# Mutating a nanobody against a TusA family sulfurtransferase

The surface this nanobody covers is a largely hydrophobic stretch of beta strand, with a glutamate partway along, a helix alongside and the start of the protein chain nearby. It belongs to a sulfurtransferase TusA family protein from Alphaproteobacteria.

Target: MIENSDQQRALLAHQTLDISHESCPMTFVRTRLALDRLPIGQVLLVLLQGAEPIANVPRASASLGHEIVEMALGSDGITRLWIRKSAPR

Starting nanobody: EVQLLESGGGLVQPGGSLRLSCAASGRFSFPFPMAWFRQAPGKERELVSEIRLGGRTNYADSVKGRFTISRDNSKNTLYLQMNSLKPEDTAVYYCNARILIDVSQYDYWGQGTLVTVSS

Modelled complex:
Amino acid sequence: MIENSDQQRALLAHQTLDISHESCPMTFVRTRLALDRLPIGQVLLVLLQGAEPIANVPRASASLGHEIVEMALGSDGITRLWIRKSAPR
Amino acid sequence: EVQLLESGGGLVQPGGSLRLSCAASGRFSFPFPMAWFRQAPGKERELVSEIRLGGRTNYADSVKGRFTISRDNSKNTLYLQMNSLKPEDTAVYYCNARILIDVSQYDYWGQGTLVTVSS
């Protein structure tokens, strides 16, 4: 059964990184640099395109200890990924 | 677009174990949040366990220590290992996947699999 909920979510980001036109490994390199400079607790919005970055960037960011707050498929073909900066573990 | 099919339910004695499976089919670009819910006769559907974005898990207090949620991404399959089953665990168990498209949240549900715990 498919349920459709038209629930509007508050989209909160302190900085945005558009890497939708880039390929691995630069997608994660740039994401990591942005997260390194972000204050702990703040949220980075990453714009992604392509199966490889969409799979890899969230996984690699989580393995560094950051929180994956949300991911959304975009009707514009852009996948949006919200990452909260966490303290190093 | 996403179809979920549960299996593994059945009749089991108190103290027994069952392992539920939820096979997911359809288009996936990444491991979406997935969950197990259950509904006992005459009761509201309730969350049993979930895997969130990034892989964190959560459990209802009534099942902590007895149930374990896991996911095999290579097979697109969600599991629920249920140990030390009690009569109050009797319910239809449903698999759920939550997908956000733009600003809208979509929930996909399976048909359910019945678990009966009784002597």

Every structure and every gain or loss in binding here is computed, with no experiment to confirm it. Numbering runs sequentially along each chain, without an antibody scheme.

The starting design is the first baseline. Its CDR1 loop reaches target I54, M71 and L73, CDR2 rests on target I68, E70 and M71, and CDR3 pairs with the backbone of target L73. All mutations are in the nanobody.

## Step 1: F30S + Q105R

With F30S + Q105R, the modelled interaction gets much weaker. In CDR1, F30 covers target I54, M71 and L73, while Q105 in CDR3 only grazes target N4 and R9. Serine gives up that hydrophobic cover, but no reliable pose emerges to show which mutation matters.

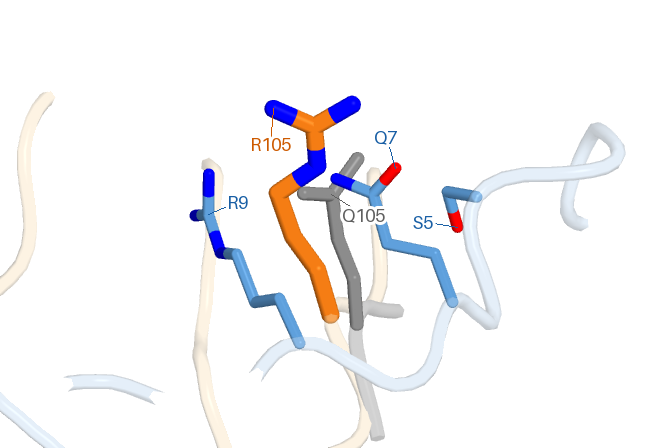
Q105R near target S5, Q7 and R9, with the old side chain gray, the new one orange and target residues blue. Here and below, any dashes link polar atoms that lie close in one sampled model; only those that persist from model to model count as bonds in the text.

## Step 2: L53K + I101F

L53K + I101F comes out far behind in the prediction, without a settled binding mode. CDR2's L53 lies against target I68, E70 and M71, and CDR3's I101 against target L73. Despite the nearby glutamate, lysine may be too polar for this patch, and phenylalanine may crowd the strand.

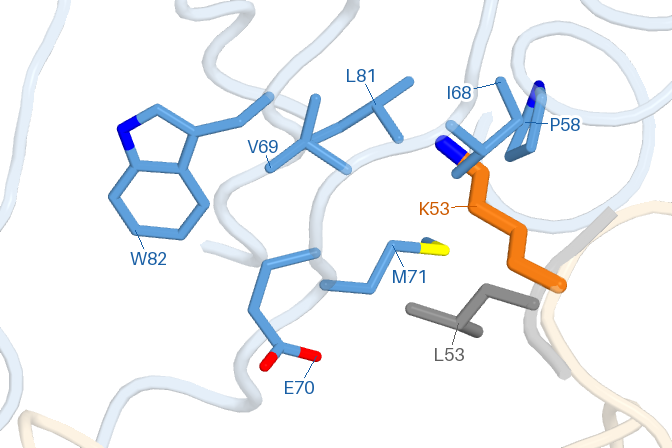
L53K laid onto the baseline pose, near target I68, E70 and M71.

## Step 3: G54M + D102M + Y108L

This trio is predicted to destabilize the complex severely, and its placement is uncertain. G54 and Y108 offer little contact, but D102 hydrogen-bonds to target L73 and S75. Methionine cannot match aspartate's side-chain hydrogen bonding, a plausible cost.

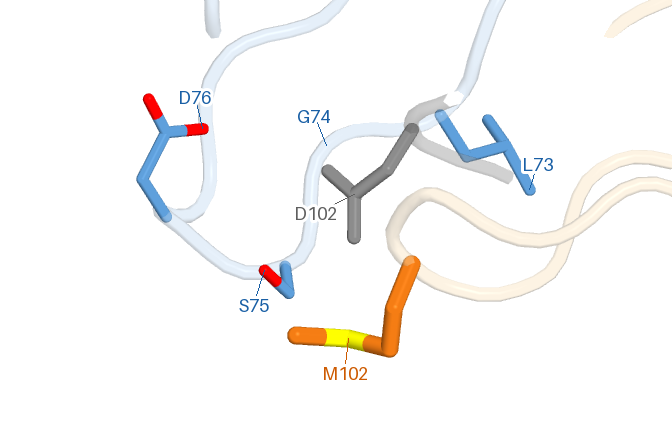
D102M laid onto the baseline pose, beside target L73, G74, S75 and D76.

## Step 4: L53W + G54V + Y106S

A much weaker binder is expected from L53W + G54V + Y106S. Y106 has no lasting contact, whereas the other mutations add bulk near target I68. CDR2 may become overcrowded, though there is no trustworthy structure to check.

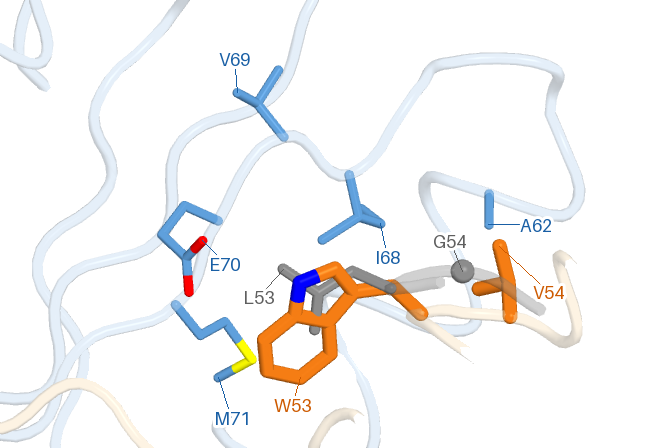
L53W and G54V with target A62, I68, E70 and M71.

## Step 5: L100F + Q105L + Y106E

These CDR3 mutations leave the modelled interaction far weaker and the pose unresolved. L100 nestles against target R9, E70 and A72 while its backbone bonds to target L73. A rigid ring might disturb that pairing, but the other two mutations could contribute.

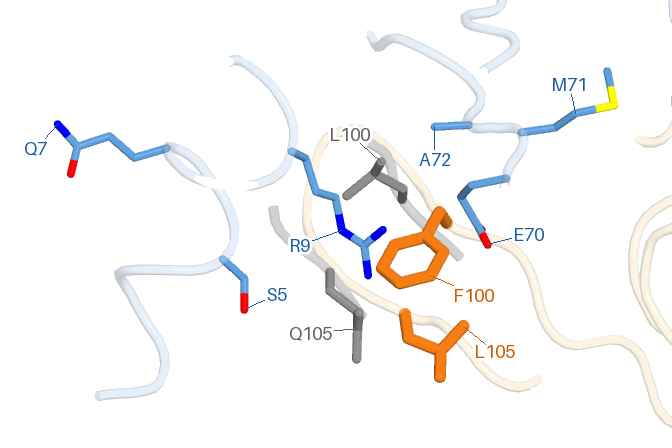
L100F and Q105L with target R9, E70 and A72.

## Step 6: S29T + L100F

S29T + L100F falls behind in the prediction, with no dependable pose. S29 merely brushes target I54 and L73, so suspicion again rests on phenylalanine replacing the well-packed L100, although it is never tested alone.

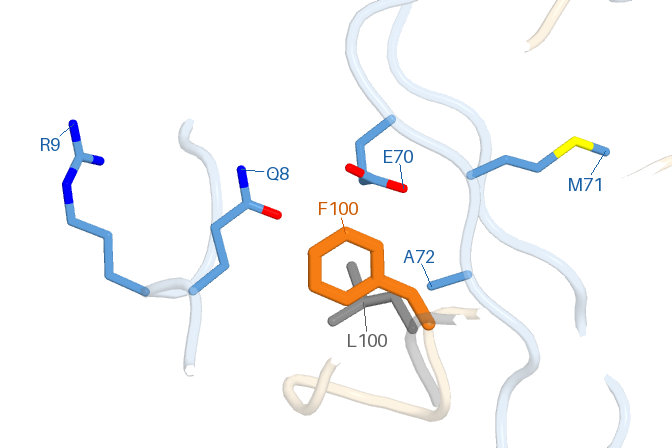
L100F beside target R9, E70, M71 and A72.

## Step 7: S29K + D102S

The prediction puts S29K + D102S far behind and cannot place it reliably. Lysine adds charge near hydrophobic target I54 and L73. Serine remains polar but may be too short to reproduce D102's hold on target S75.

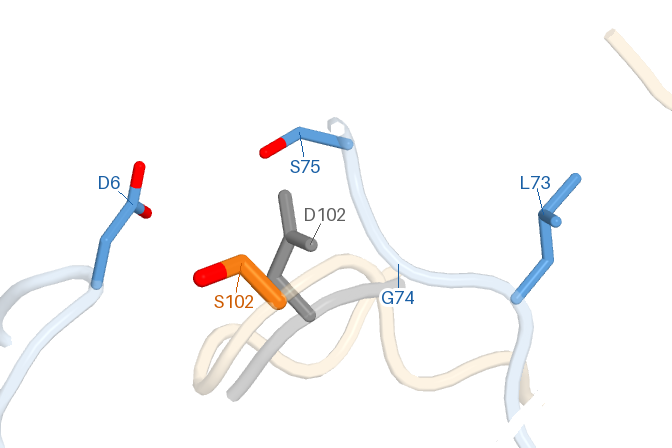
D102S with target D6, L73, G74 and S75.

## Step 8: S29F + S104E

S29F + S104E leaves predicted binding about level. F29 gains packing against target A51, while E104 loses serine's faint contact with target D6. As the nanobody shifts, F32 reaches target M71, but F30 leaves target I54 and M71. Gains and losses may cancel, and the baseline stays.

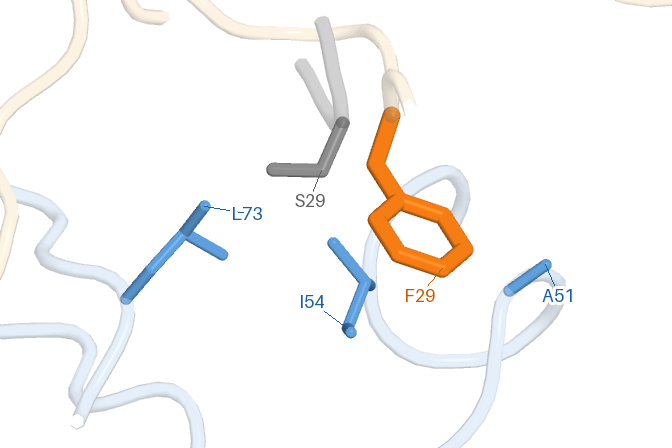
S29F with target A51, I54 and L73.

## Step 9: S29N + L100Y + S104N

This variant is expected to be a weaker binder. In a shifted pose, Y100 keeps the backbone bond to target L73 and contact with target E70 and A72, but loses target R9. Neither asparagine finds a steady partner. Every aromatic tried at position 100 accompanies a setback, suggesting leucine's shape fits better.

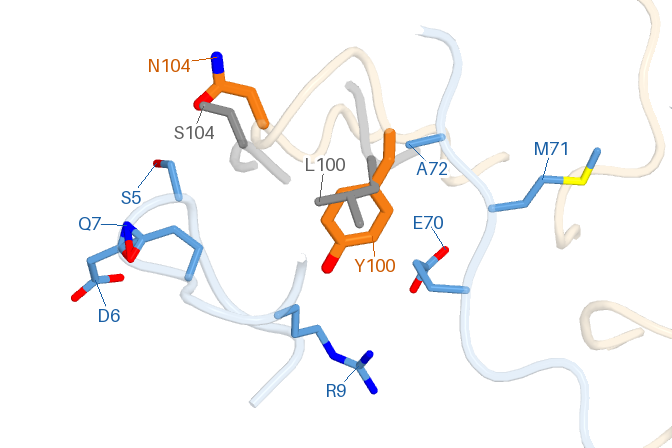
L100Y and S104N with target D6, R9, E70 and A72.

## Step 10: S29N + L53R + Y108L

Strong destabilization is predicted for S29N + L53R + Y108L, with no convincing pose. Of the replaced residues, only L53 makes substantial contact. Like lysine, arginine may be a poor partner for target I68 and M71.

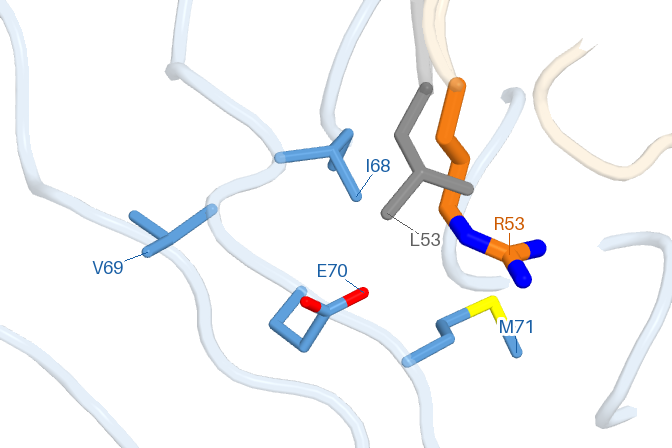
L53R laid onto the baseline pose, near target I68, V69, E70 and M71.

## Step 11: F28N + V103T + Q105R

With F28N + V103T + Q105R, the modelled interaction gets stronger, and this becomes the baseline. The pose shifts, and where Q105 skimmed target N4 and R9, R105 forms a salt bridge with target E70. N28 picks up a slight contact with target L73, and T103 trades one with target R9 for one with target Q7. The charge pair is the likeliest explanation, though its effect is not isolated.

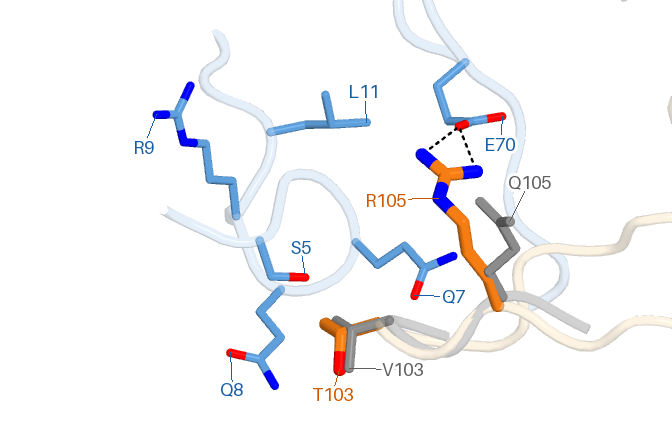
Q105R and V103T with target Q7, R9 and E70.

## Step 12: G54D + L100G

G54D + L100G comes out behind the new baseline in the prediction. G100 preserves the backbone bond to target L73 but loses leucine's packing against target E70 and A72, and D54 stays peripheral. The nanobody moves, bringing Y108 against target I2 and W109 into a backbone bond with target M1, which apparently does not compensate.

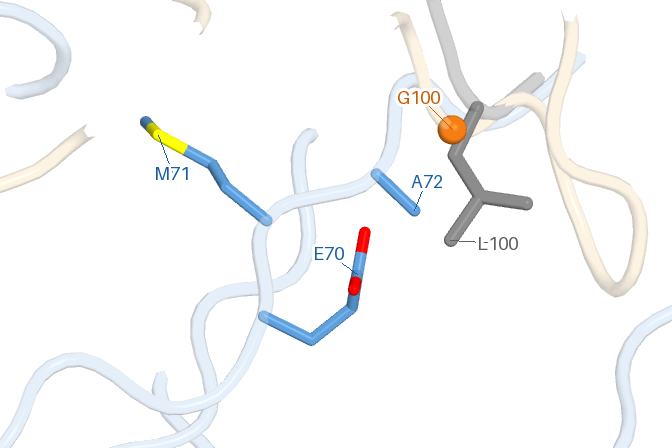
L100G beside target E70, M71 and A72.

## Step 13: F30S + P31N

F30S + P31N is predicted to stabilize the complex greatly, and both mutations join the baseline. F30 had spread across target I54, M71, A72, L73 and T79, whereas S30 simply rests on target A55. Proline only grazed target I54, but N31 hydrogen-bonds to the backbone of target I54 and A55 and fits against target P58 and M71. F32 also gains target M71 and A72.

Removing the large ring may let asparagine's amide reach the helix while F32 covers more of the strand. Context matters: the baseline now contains both mutations that fared so poorly in step 1.

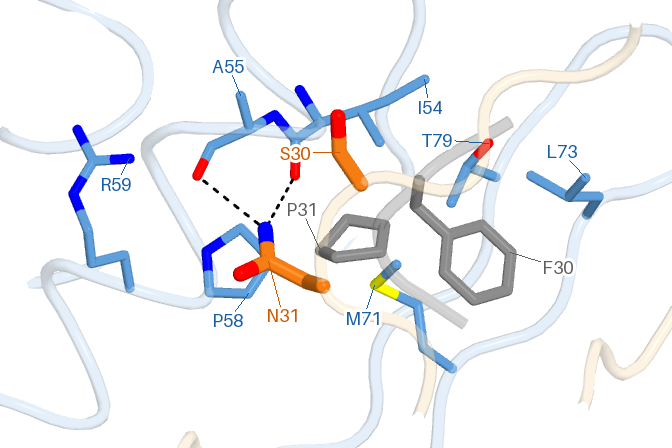
F30S and P31N with target I54, A55, P58, M71 and L73.

## Step 14: N28D + I101G + D102F

This combination is expected to bind far more weakly and has no clear pose. N28 and I101 touch the target lightly, but replacing D102 again removes a polar partner for target S75. Glycine next door might also loosen CDR3.

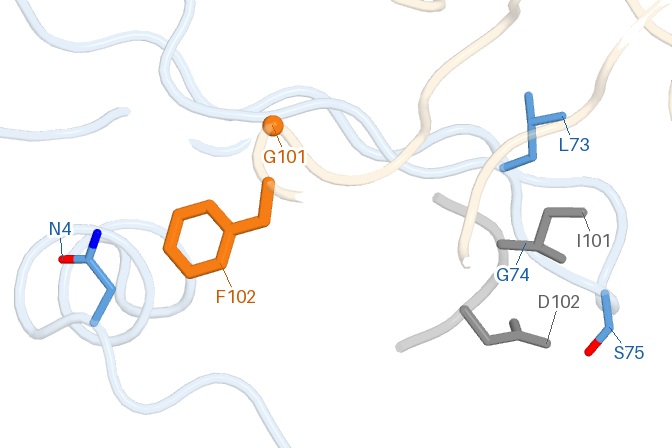
D102F and I101G laid onto the baseline pose, near target L73, G74 and S75.

## Step 15: R27K + N28Y + R105G

The modelled interaction weakens sharply with R27K + N28Y + R105G. Y28 settles on target L73 as K27 gives up arginine's contact there. G105 loses both the salt bridge to target E70 and packing against target I2, probably a major cost. In the altered pose, S30 also leaves target A55, and F32 leaves target A72.

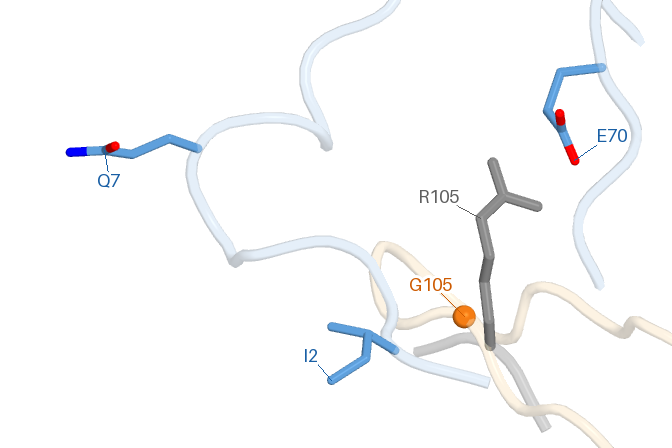
R105G with target I2, Q7 and E70.

## Step 16: R27P + L53V + R105N

R27P + L53V + R105N lands far behind in the prediction, its orientation uncertain. Three contacts are at stake: R27 with target L73, L53 with target I68 and E70, and R105's salt bridge. Proline restricts the loop, valine has less reach and asparagine lacks charge, so any could be responsible.

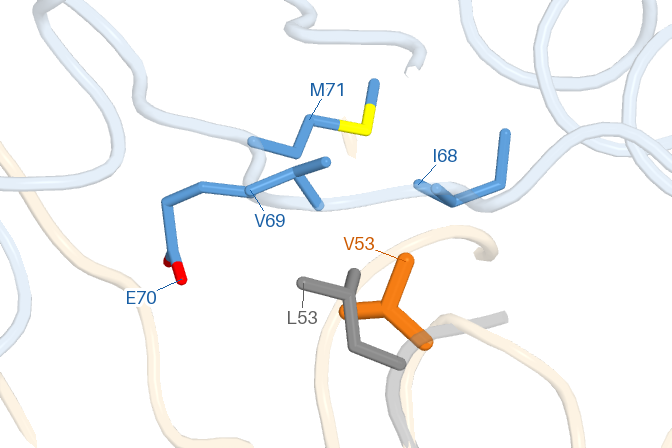
L53V beside target I68, V69, E70 and M71.

## Step 17: L53F + I101L

L53F + I101L is predicted to destabilize the complex heavily. Both positions stay hydrophobic, and I101 now hardly meets target L73. Leucine's shape against target I68 and E70 may therefore matter, but without a credible pose the contacts cannot settle it.

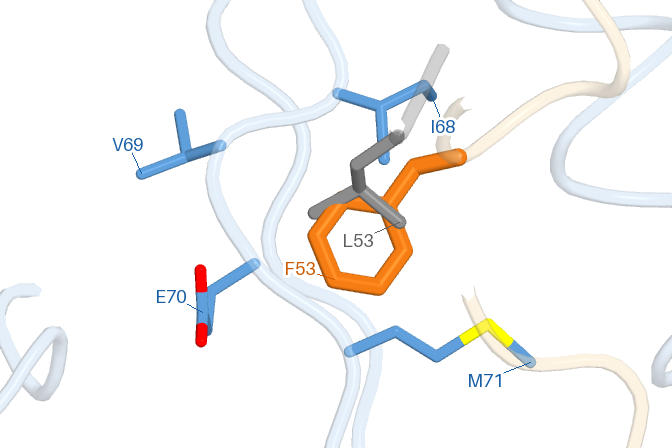
L53F beside target I68, V69, E70 and M71.

## Step 18: N28D + R105N

N28D + R105N is expected to be a much weaker binder, and its geometry is undetermined. Aspartate brings charge toward hydrophobic target A51, I54 and L73, while asparagine cannot form a salt bridge with target E70. All three variants that remove R105 fall far behind, consistent with that pair mattering.

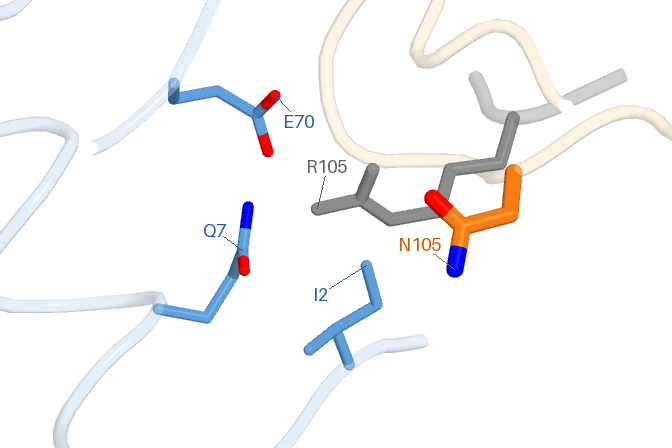
R105N with target I2, Q7 and E70.

## What this target wants from a binder

The best design is the baseline from step 13, carrying F28N + F30S + P31N + V103T + Q105R. It comes out far ahead of the start in the prediction, with moderate confidence in its interface.

Final nanobody: EVQLLESGGGLVQPGGSLRLSCAASGRNSSNFPMAWFRQAPGKERELVSEIRLGGRTNYADSVKGRFTISRDNSKNTLYLQMNSLKPEDTAVYYCNARILIDTSRYDYWGQGTLVTVSS

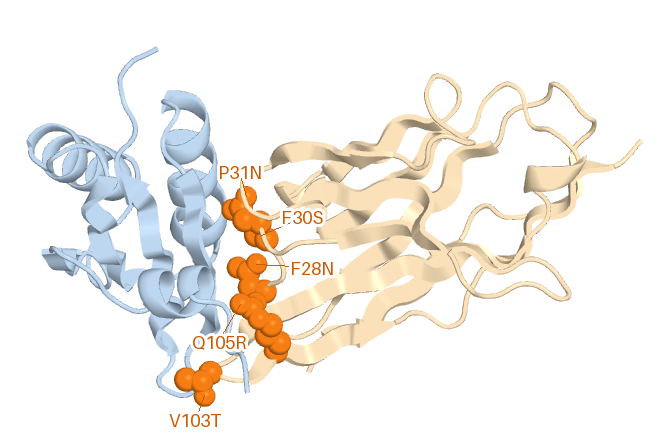
The final complex, with the target pale blue, the nanobody pale orange and side chains that differ from the start as orange spheres.

The predictions favor a binder that holds both strand and helix. Along the strand, L100 and D102 pair with the backbone of target L73, and D102 also bonds to target S75. Leucines at 53 and 100 pack around target E70, while the positive R105 meets its charge. Aromatic F32 covers target M71, A72 and L73, with R27 and I99 also against that leucine. At the helix, the favored pairing is a small serine at 30 and a hydrogen-bonding asparagine at 31.

The predictions disfavor charged, aromatic or shorter residues at 53, aromatics or glycine at 100, and replacing D102 or R105. Because the mutations always come in groups, these preferences are inferences, and each may depend on its neighbours.